Antibody variants against the ribonuclease P protein component of Zavarzinella

A proline stands out on one face of this protein, in a loop just beyond a helix that ends in a pair of glutamates. Its rigid ring offers a nonpolar surface right beside a patch of negative charge. The target is the ribonuclease P protein component from Zavarzinella, and the binder is an antibody Fv. All structures and outcomes below are predictions from models, and none has been checked by experiment.

Target sequence: MPRFRPYEHLRRAADFQAVYDRRRSAANGILVVYARENGMAYSRVGLSVSKKFGSAVRRNRIRRLLREAYRLSKEELPTGYDFVLVPRPRDDYALGDIRESLGKLVKQAVKKIEKDAQEPKPAEEPT

Starting design: VH: EVQLQQSGAELVKPGASVKLSCTASGFPSGAYDMHWVKQRPEKGLEWIGRIIMGYGSIKYDPKFQDKATITADTSSNTAYLQLSSLTSEDTAVYYCAGSRTVDKVYWGQGTTLTVSS VL: DIQMTQSPASLSASVGETVTITCRASGNVYSRLAWYQQKQGKSPQLLVYNANSLADGVPSRFSGSGSGTQYSLKINSLQPEDFGSYYCQHDLVYPLTFGGGTKLEIK

Modelled complex:
């Protein structure tokens, strides 16, 4: 079974900012995934859950669901990236839907990063 | 079952280039890492670099960055190691090693490269 | 870069003995440390991952231990098939360096 070790968590504000500053992301109606190369032989993940989601209990439930989706999916995901997961507000979240979105969006974001290495730098990332 | 099959032994002259190959079969769909490792007699194992198959992300040990070029053909699940400006220091066995998780690493049989005038 | 210093470089032992090989990292590798066995003329094989977890099919006489910068591979009750070379490798940050190796020979 895949493990989710403490060092695989993105915790420092500077690390989150570095991911955002890389300006490579993908999104759908469930989730936004930001990505950045990290120079490590493993990936790390951080969660950004807005206070507008409600109480601390509700936000912690969403965080736990996102962590579980990542843990179950990480063997299918590429290594060597820092990811930040930002859930979009919704009435409900199903683990399977989160996992499917995570897989698709990570693939999209990482492919954008790898295209940067092969092509001239874009002038500005779309928003 | 996962299997890695490497190309055959090479005998080449100094100054030439060579392209070694490693074809994987049996990996589940999704990304996996393919590593290249050099082993000279009496020198042990040296990590050269790795490519993420399917995504194309490449990392090198800096000491090989000007010697080695790693590429891949995703449609054939084949990774390549090109070595340029060959010298006697490049005489070695070269292994590929494939991995999706830390608990399972699959090795090719090795390719012997001999650089001889 | 993290350098791996492995000792001893060579070791002679008799069948039935217990041997320990050590690996020191120049920086903390957070137990992201693998041990490989390589028999003469063959490809390396994974023995231990994450410092102390045995790969599938590895006999229980092998064990890994350590944390931080200090790691060890222990072989209890050495068997004839255990002779060969042993390498540690970290997989924390690139480059993924190997230790220099330990050649284990029959006494």
């Amino acid at each position: 079974m895949p493990r989710f070790r403490p060092y695989e968590h993105l915790r420092r504000a500077a690390d989150f900012q570095a991911v955002y500053d890389r300006r490579r992301s993908a999104a759908n109606g469930i989730l936004v995934v930001y990505a950045r190369e990290n120079g490590m032989a493993y990936s790390r993940v951080g969660l950004s859950v807005s206070k507008k989601f409600g109480s601390a209990v509700r936000r912690n439930r969403i965080r736990r669901l996102l962590r579980e989706a990542y843990r179950l999916s990480k063997e299918e995901l590429p290594t060597g990236y820092d990811f930040v997961l930002v859930p979009r507000p919704r009435d409900d979240y199903a683990l399977g839907d989160i996992r499917e979105s995570l897989g698709k969006l990570v693939k999209q974001a990482v492919k954008k990063i790898e295209k940067d290495a092969q092509e001239p730098k874009p002038a500005e990332e779309p928003t | 079952e996962v299997q890695l099959q490497q190309s055959g032994a090479e005998l080449v002259k100094p100054g030439a280039s060579v392209k070694l190959s490693c074809t994987a079969s049996g990996f589940p769909s999704g990304a996996y890492d393919m590593h290249w490792v050099k082993q000279r007699p009496e020198k042990g194992l040296e990590w050269i670099g790795r490519i993420i198959m399917g995504y194309g992300s490449i990392k090198y040990d800096p000491k090989f960055q000007d010697k080695a070029t790693i590429t891949a053909d995703t449609s054939s699940n084949t990774a390549y190691l090109q070595l340029s400006s060959l010298t006697s220091e490049d005489t070695a066995v070269y292994y590929c090693a494939g991995s999706r998780t830390v608990d399972k690493v699959y090795w090719g049989q090795g390719t012997t490269l001999t650089v001889s005038s | 870069d993290i350098q791996m210093t492995q000792s001893p470089a060579s070791l002679s032992a008799s069948v039935g003995e217990t041997v320990t090989i050590t690996c020191r990292a120049s920086g903390n590798v957070y137990s992201r440390l693998a041990w490989y066995q390589q028999k003469q003329g063959k490809s390396p094989q994974l023995l231990v991952y994450n410092a102390n977890s045995l790969a599938d099919g590895v006999p229980s006489r092998f064990s890994g231990s350590g944390s931080g910068t200090q790691y060890s591979l222990k072989i209890n009750s050495l068997q004839p098939e255990d002779f060969g070379s042993y390498y540690c490798q970290h997989d924390l940050v690139y480059p993924l360096t190997f230790g220099g190796g330990t050649k284990l020979e029959i006494k």

Antibody residues carry H: for the heavy chain or L: for the light chain and are numbered sequentially along each chain. Residues without a prefix belong to the target. Each variant is built on the best design so far and compared with it. The starting design has no reliably modelled position on the target.

L:Y94V, in CDR-L3, scores below the starting design. A large aromatic side chain gives way to a short branched one, which has less surface to offer. Neither design settles into a trustworthy complex, so the decline cannot be traced to a particular contact.

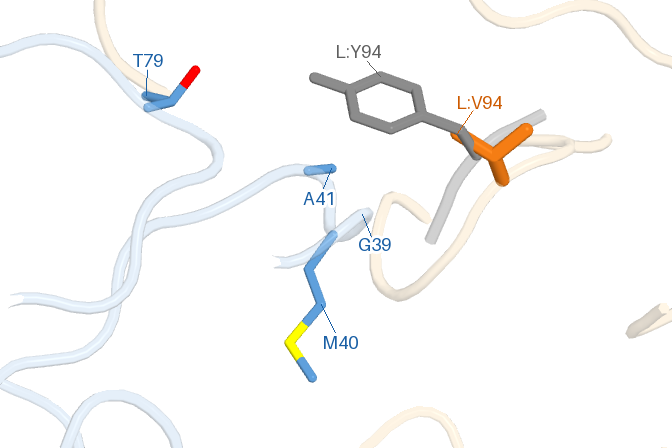
L:Y94V near Gly39, Met40, Ala41 and Thr79, with the old side chain in gray, the new one in orange and target residues in blue. In every panel, a dashed line is a polar contact in that particular model; the discussion ignores those that don't recur across predictions.

H:R100N/L:Y94F is predicted to bind worse than the starting design. It removes a positive charge from CDR-H3 and a hydroxyl from CDR-L3, where the aromatic ring stays. The placement remains uncertain, and the effects of the two substitutions cannot be separated.

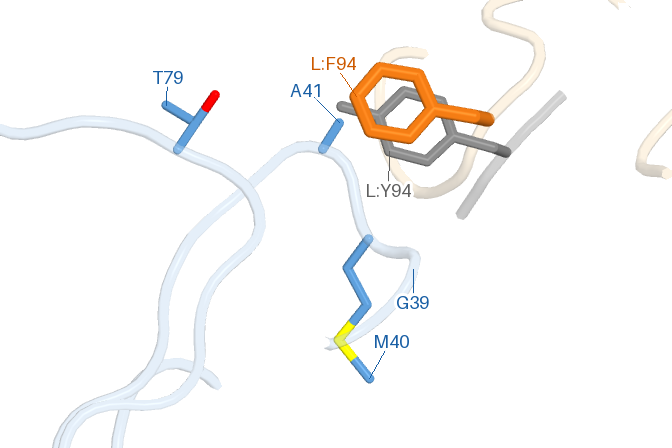
L:Y94F shown with Gly39, Met40, Ala41 and Thr79 of the target.

With H:Y55F, in CDR-H2, predicted affinity decreases. Only the tyrosine hydroxyl is removed, which suggests that this group is useful, but there is no dependable model of the complex to reveal a partner for it.

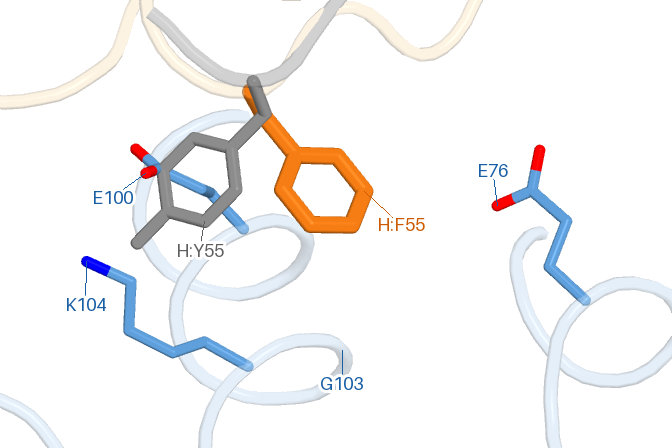
H:Y55F with Glu76, Glu100, Gly103 and Lys104, the old binder laid onto the new pose.

H:I52Y, also in CDR-H2, scores below the starting design. It puts a longer aromatic side chain in place of a compact aliphatic one. The antibody still finds no definite position, so the contacts offer no explanation.

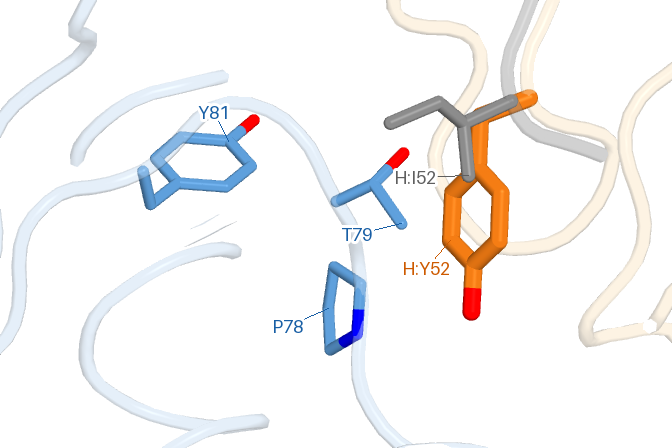
H:I52Y beside Pro78, Thr79 and Tyr81.

L:L92Q, in CDR-L3, is predicted to bind better, and the antibody now takes up a well-defined position. L:Gln92 makes a backbone-to-backbone hydrogen bond with Ala41, and it both hydrogen bonds to Tyr42 and rests against it. Glutamine can cover part of an aromatic ring as leucine can, but it also has a polar tip, which may be what helps locate CDR-L3 on this target loop.

The rest of the interface can now be read too. H:Asp33 hydrogen bonds to Thr79, H:Tyr55 lies against Pro78, Lys107 and Val110, and L:Arg32 engages Tyr7 and Tyr42. This variant becomes the best design so far.

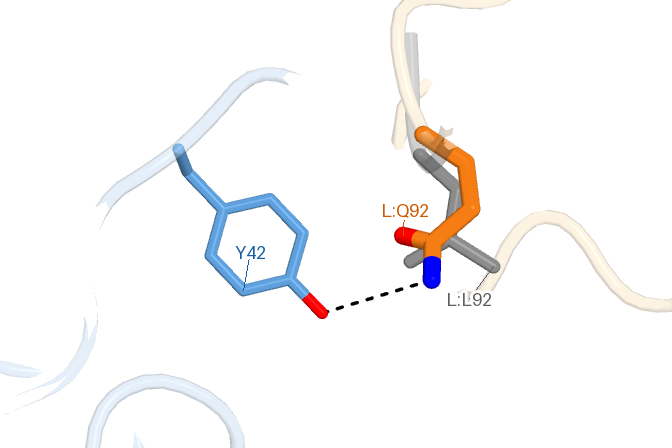
L:L92Q next to Tyr42 of the target.

H:D33E, in CDR-H1, scores far below the L:L92Q design. The aspartate hydrogen bonds to Thr79, whereas with glutamate the whole complex becomes uncertain. The charge is unchanged, so the likely difficulty is reach: in this setting, an extra methylene may carry the carboxylate past its partner.

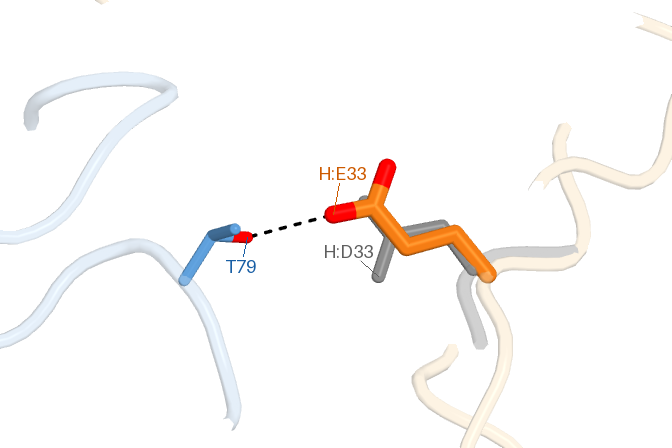
H:D33E and the target's Thr79.

Predicted affinity decreases sharply with H:D33T/H:Y55N, and the model no longer places the antibody with confidence. Threonine takes away the carboxylate that bonded to Thr79, while asparagine takes away the ring that covered Pro78, Lys107 and Val110. Both residues are smaller than those they replace, and either change could account for the result.

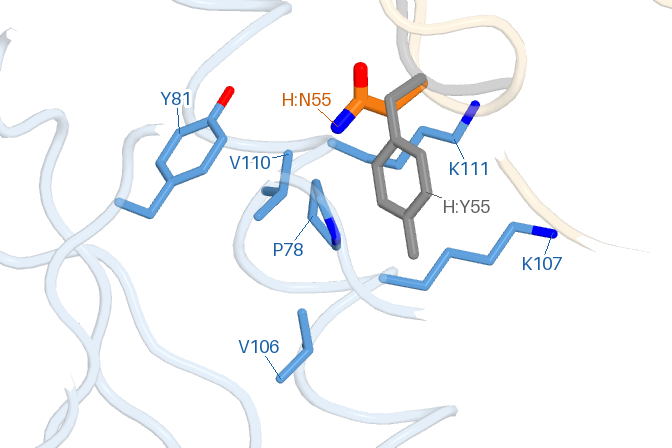
H:Y55N among Pro78, Tyr81, Val106, Lys107, Val110 and Lys111, the variant laid onto the earlier design's pose.

H:A31G/H:R100K is predicted to bind worse than the best design so far. Before the change, H:Ala31 in CDR-H1 only grazes the stretch from Glu75 to Pro78, and H:Arg100 only brushes Glu75 and Glu76. Afterwards the binding position is in doubt. Such faint contacts explain little, although glycine may loosen the loop, and lysine keeps the charge without arginine's broad hydrogen-bonding group.

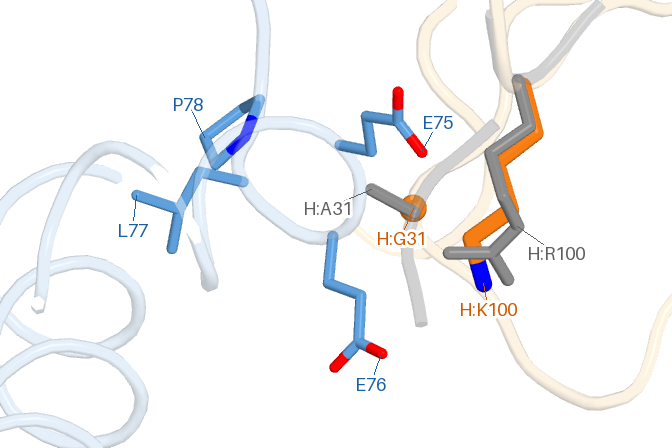
H:A31G/H:R100K with Glu75, Glu76, Leu77 and Pro78.

H:Y55N/L:R32K scores far below the best design so far. The ring of H:Tyr55 again leaves Pro78, Lys107 and Val110. In CDR-L1, lysine replaces an arginine that hydrogen bonds to Tyr7 and lies against both Tyr7 and Tyr42. No reliable complex remains. Both variants containing H:Y55N fall steeply, which points to a need for the ring, but each carries a second substitution that could be responsible.

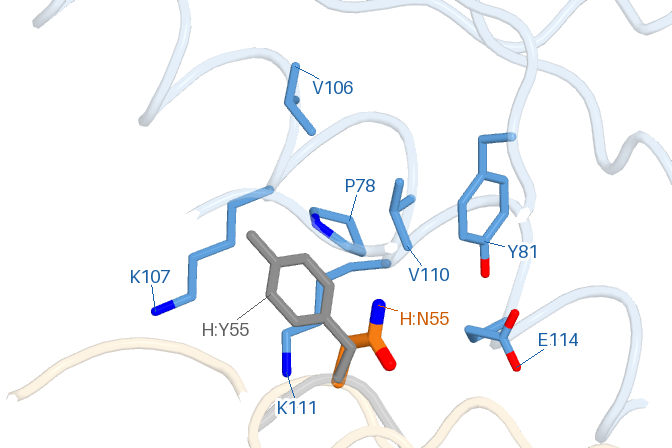
H:Y55N with Pro78, Tyr81, Val106, Lys107, Val110, Lys111 and Glu114, the variant laid onto the earlier design's pose.

With H:A31K/L:D91N, predicted affinity increases greatly. Where alanine hardly reached the target, H:Lys31 lies along Glu76 and hydrogen bonds to the backbone of Leu77. In CDR-L3, L:Asp91 was only loosely in touch with Ala41 and Tyr42, and L:Asn91 just skims Ala41. Nearby residues gain contacts as well: H:Ser29 hydrogen bonds to Glu76, H:Tyr55 bonds to its backbone, and H:Arg100 forms a salt bridge with Glu75. The bond from H:Asp33 to Thr79 is lost.

Lysine is a plausible fit here, since the end of a helix exposes backbone carbonyls and this one also carries acidic side chains. Both substitutions make the antibody more positive, however, and neither is tested alone, so the gain belongs to the pair. Both are carried forward.

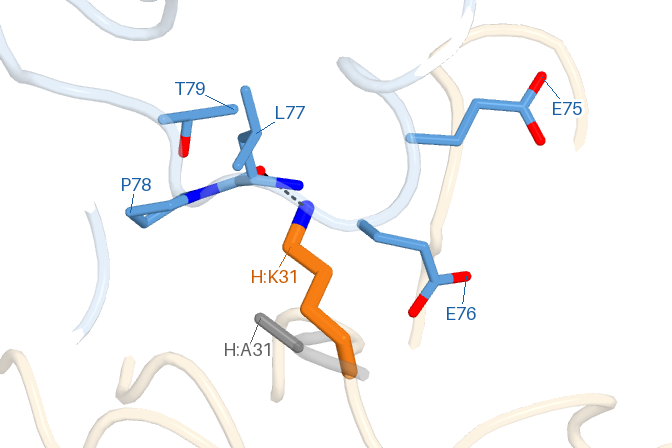
H:A31K beside Glu75, Glu76, Leu77, Pro78 and Thr79.

H:D33E/H:D103E scores above the H:A31K/L:D91N design. H:Glu33 restores the hydrogen bond to Thr79, which the aspartate was by now scarcely reaching, and H:Lys31 gains a bond to the backbone of Glu75. Position 103, in CDR-H3, has no lasting contact with the target as either residue.

H:D33E on its own was strongly unfavorable earlier. One reading is that the interface has since shifted, so the length that was excessive then now closes a gap. An indirect contribution from H:D103E cannot be excluded, and both substitutions are kept.

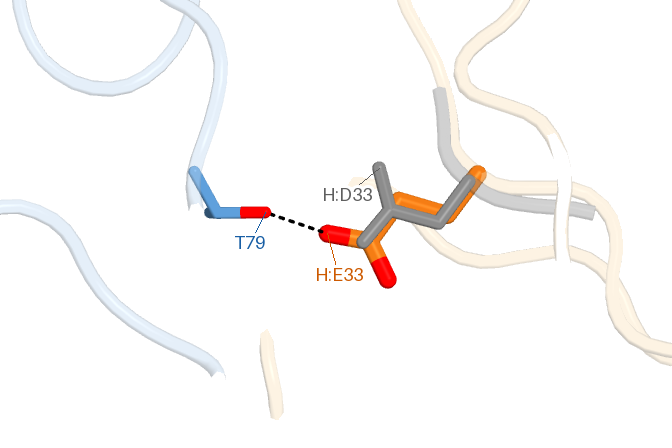
H:D33E shown with Thr79.

L:Y30I, in CDR-L1, is predicted to bind better. The tyrosine made no consistent contact, but L:Ile30 nestles against Tyr7 and Tyr42. At the same time L:Gln92 gives up its hydrogen bond and packing with Tyr42, keeping its backbone bond to Ala41. The trade suggests that a compact hydrophobic side chain touching both target rings is worth more than those glutamine contacts. This is the new best design so far.

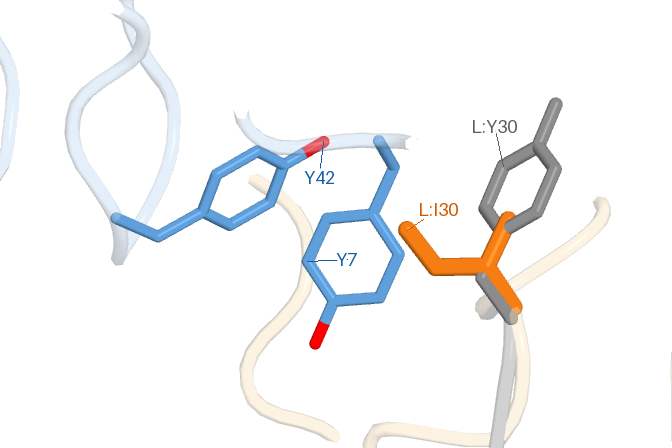
L:Y30I next to Tyr7 and Tyr42.

Predicted affinity decreases with H:K31P. Proline still touches Glu76, but it cannot donate the hydrogen bonds that lysine made to the backbone of Glu75 and Leu77. The bonds from H:Ser29 and H:Tyr55 to Glu76 also disappear, as does the salt bridge between H:Arg100 and Glu75. This single substitution supports the idea that H:Lys31 holds a wider polar network together, though proline may also distort CDR-H1.

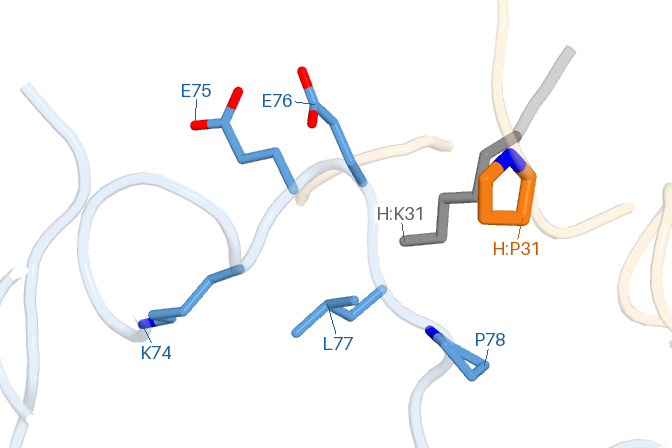
H:K31P with Lys74, Glu75, Glu76, Leu77 and Pro78.

L:R32M scores far below the L:Y30I design. Methionine keeps the packing against Tyr7 and Tyr42 but loses the hydrogen bond to Tyr7, so covering the rings appears not to be enough. Arginine's flat, charged end can both donate hydrogen bonds and interact favorably with aromatic faces. Lysine lacks that flat shape, which would fit the earlier result with L:R32K, although that substitution was not made alone.

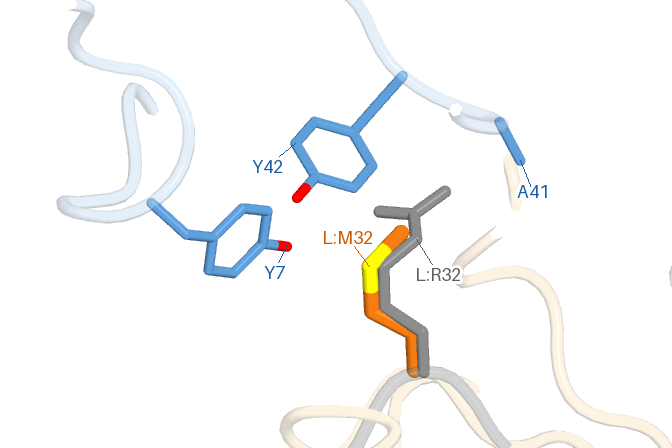
L:R32M beside Tyr7, Ala41 and Tyr42.

H:E33K/L:Y94D is predicted to bind far worse, and the antibody loses its defined position. H:Glu33 had accepted a hydrogen bond from Thr79, and lysine reverses its charge. L:Tyr94 had spread over Gly39, Met40 and Ala41 while bonding backbone to backbone with Gly39. Aspartate could in principle keep that bond, but it is a small, charged cover for a largely nonpolar patch. How the loss divides between the two is unknown.

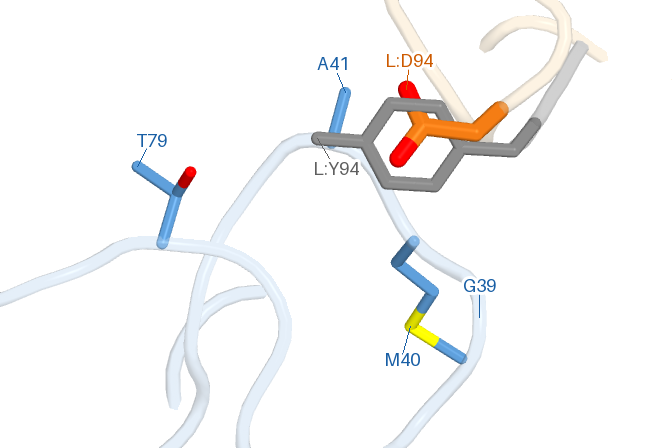
L:Y94D with Gly39, Met40, Ala41 and Thr79, the variant laid onto the earlier design's pose.

With H:S57V/L:Q92W, predicted affinity decreases steeply. In CDR-H2, H:Ser57 hydrogen bonds to Tyr81 and Glu114, while valine, lacking a hydroxyl, merely stays in contact with Glu114. H:Tyr55 also slips off Val110. L:Trp92 retains the backbone bond to Ala41 and adds packing against Tyr42. The lost serine bonds are the most visible cost, but the bulky tryptophan may contribute too.

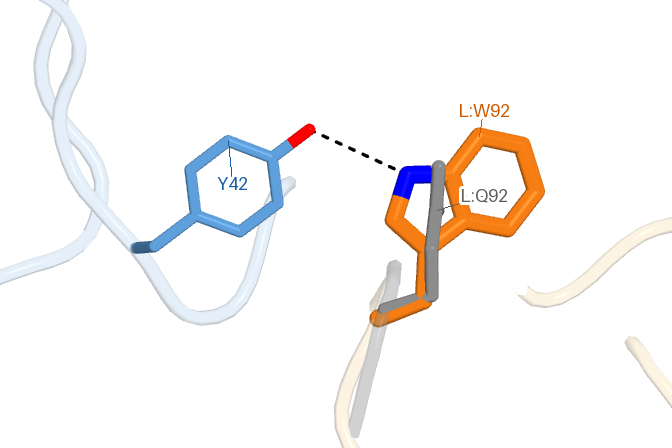
L:Q92W next to Tyr42.

The best design overall is the one reached with L:Y30I, carrying H:A31K/H:D33E/H:D103E/L:Y30I/L:D91N/L:L92Q. It scores far above the starting design, and its interface is modelled with confidence.

Final design: VH: EVQLQQSGAELVKPGASVKLSCTASGFPSGKYEMHWVKQRPEKGLEWIGRIIMGYGSIKYDPKFQDKATITADTSSNTAYLQLSSLTSEDTAVYYCAGSRTVEKVYWGQGTTLTVSS VL: DIQMTQSPASLSASVGETVTITCRASGNVISRLAWYQQKQGKSPQLLVYNANSLADGVPSRFSGSGSGTQYSLKINSLQPEDFGSYYCQHNQVYPLTFGGGTKLEIK

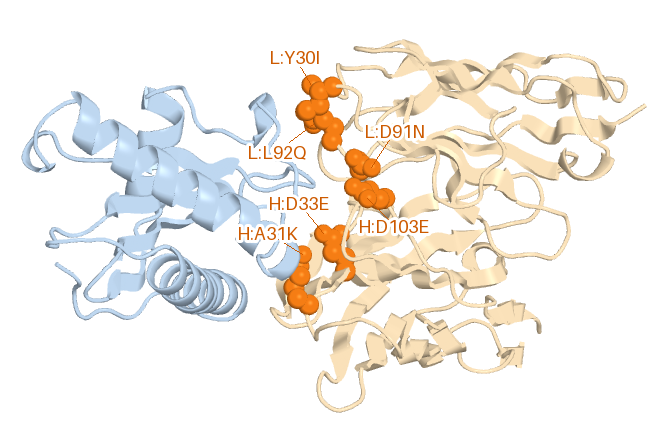
The whole final complex, with the target in pale blue, the binder in pale orange and side chains that differ from the start as orange spheres.

On the heavy-chain side, the predictions favor positive charge and hydrogen-bond donors around Glu75, Glu76 and Leu77. H:Lys31 reaches the backbone, H:Arg100 forms salt bridges with both glutamates, and H:Ser29 and H:Thr101 support them. Pro78 takes nonpolar cover from H:Ile52 and H:Tyr55, whose ring extends to Lys107 and Val110. Thr79 suits an acidic residue at H:33, with a length matched to the surrounding design, and Tyr81 and Glu114 suit the small hydroxyl side chain of H:Ser57.

On the light-chain side, the predictions favor compact hydrophobic L:Ile30 and hydrogen-bonding L:Arg32 against Tyr7 and Tyr42. CDR-L3 follows the loop from Gly39 to Ala41, with backbone bonds from L:Gln92 and L:Tyr94 and packing from L:Val93 and the tyrosine ring.

The clearest things to avoid are proline at H:31 and a purely nonpolar replacement for L:Arg32. With less certainty, because the evidence comes from paired substitutions or uncertain complexes, the predictions also argue against shrinking H:Tyr55 or L:Tyr94, replacing H:Arg100, removing the hydroxyl at H:57 or losing the acid at H:33.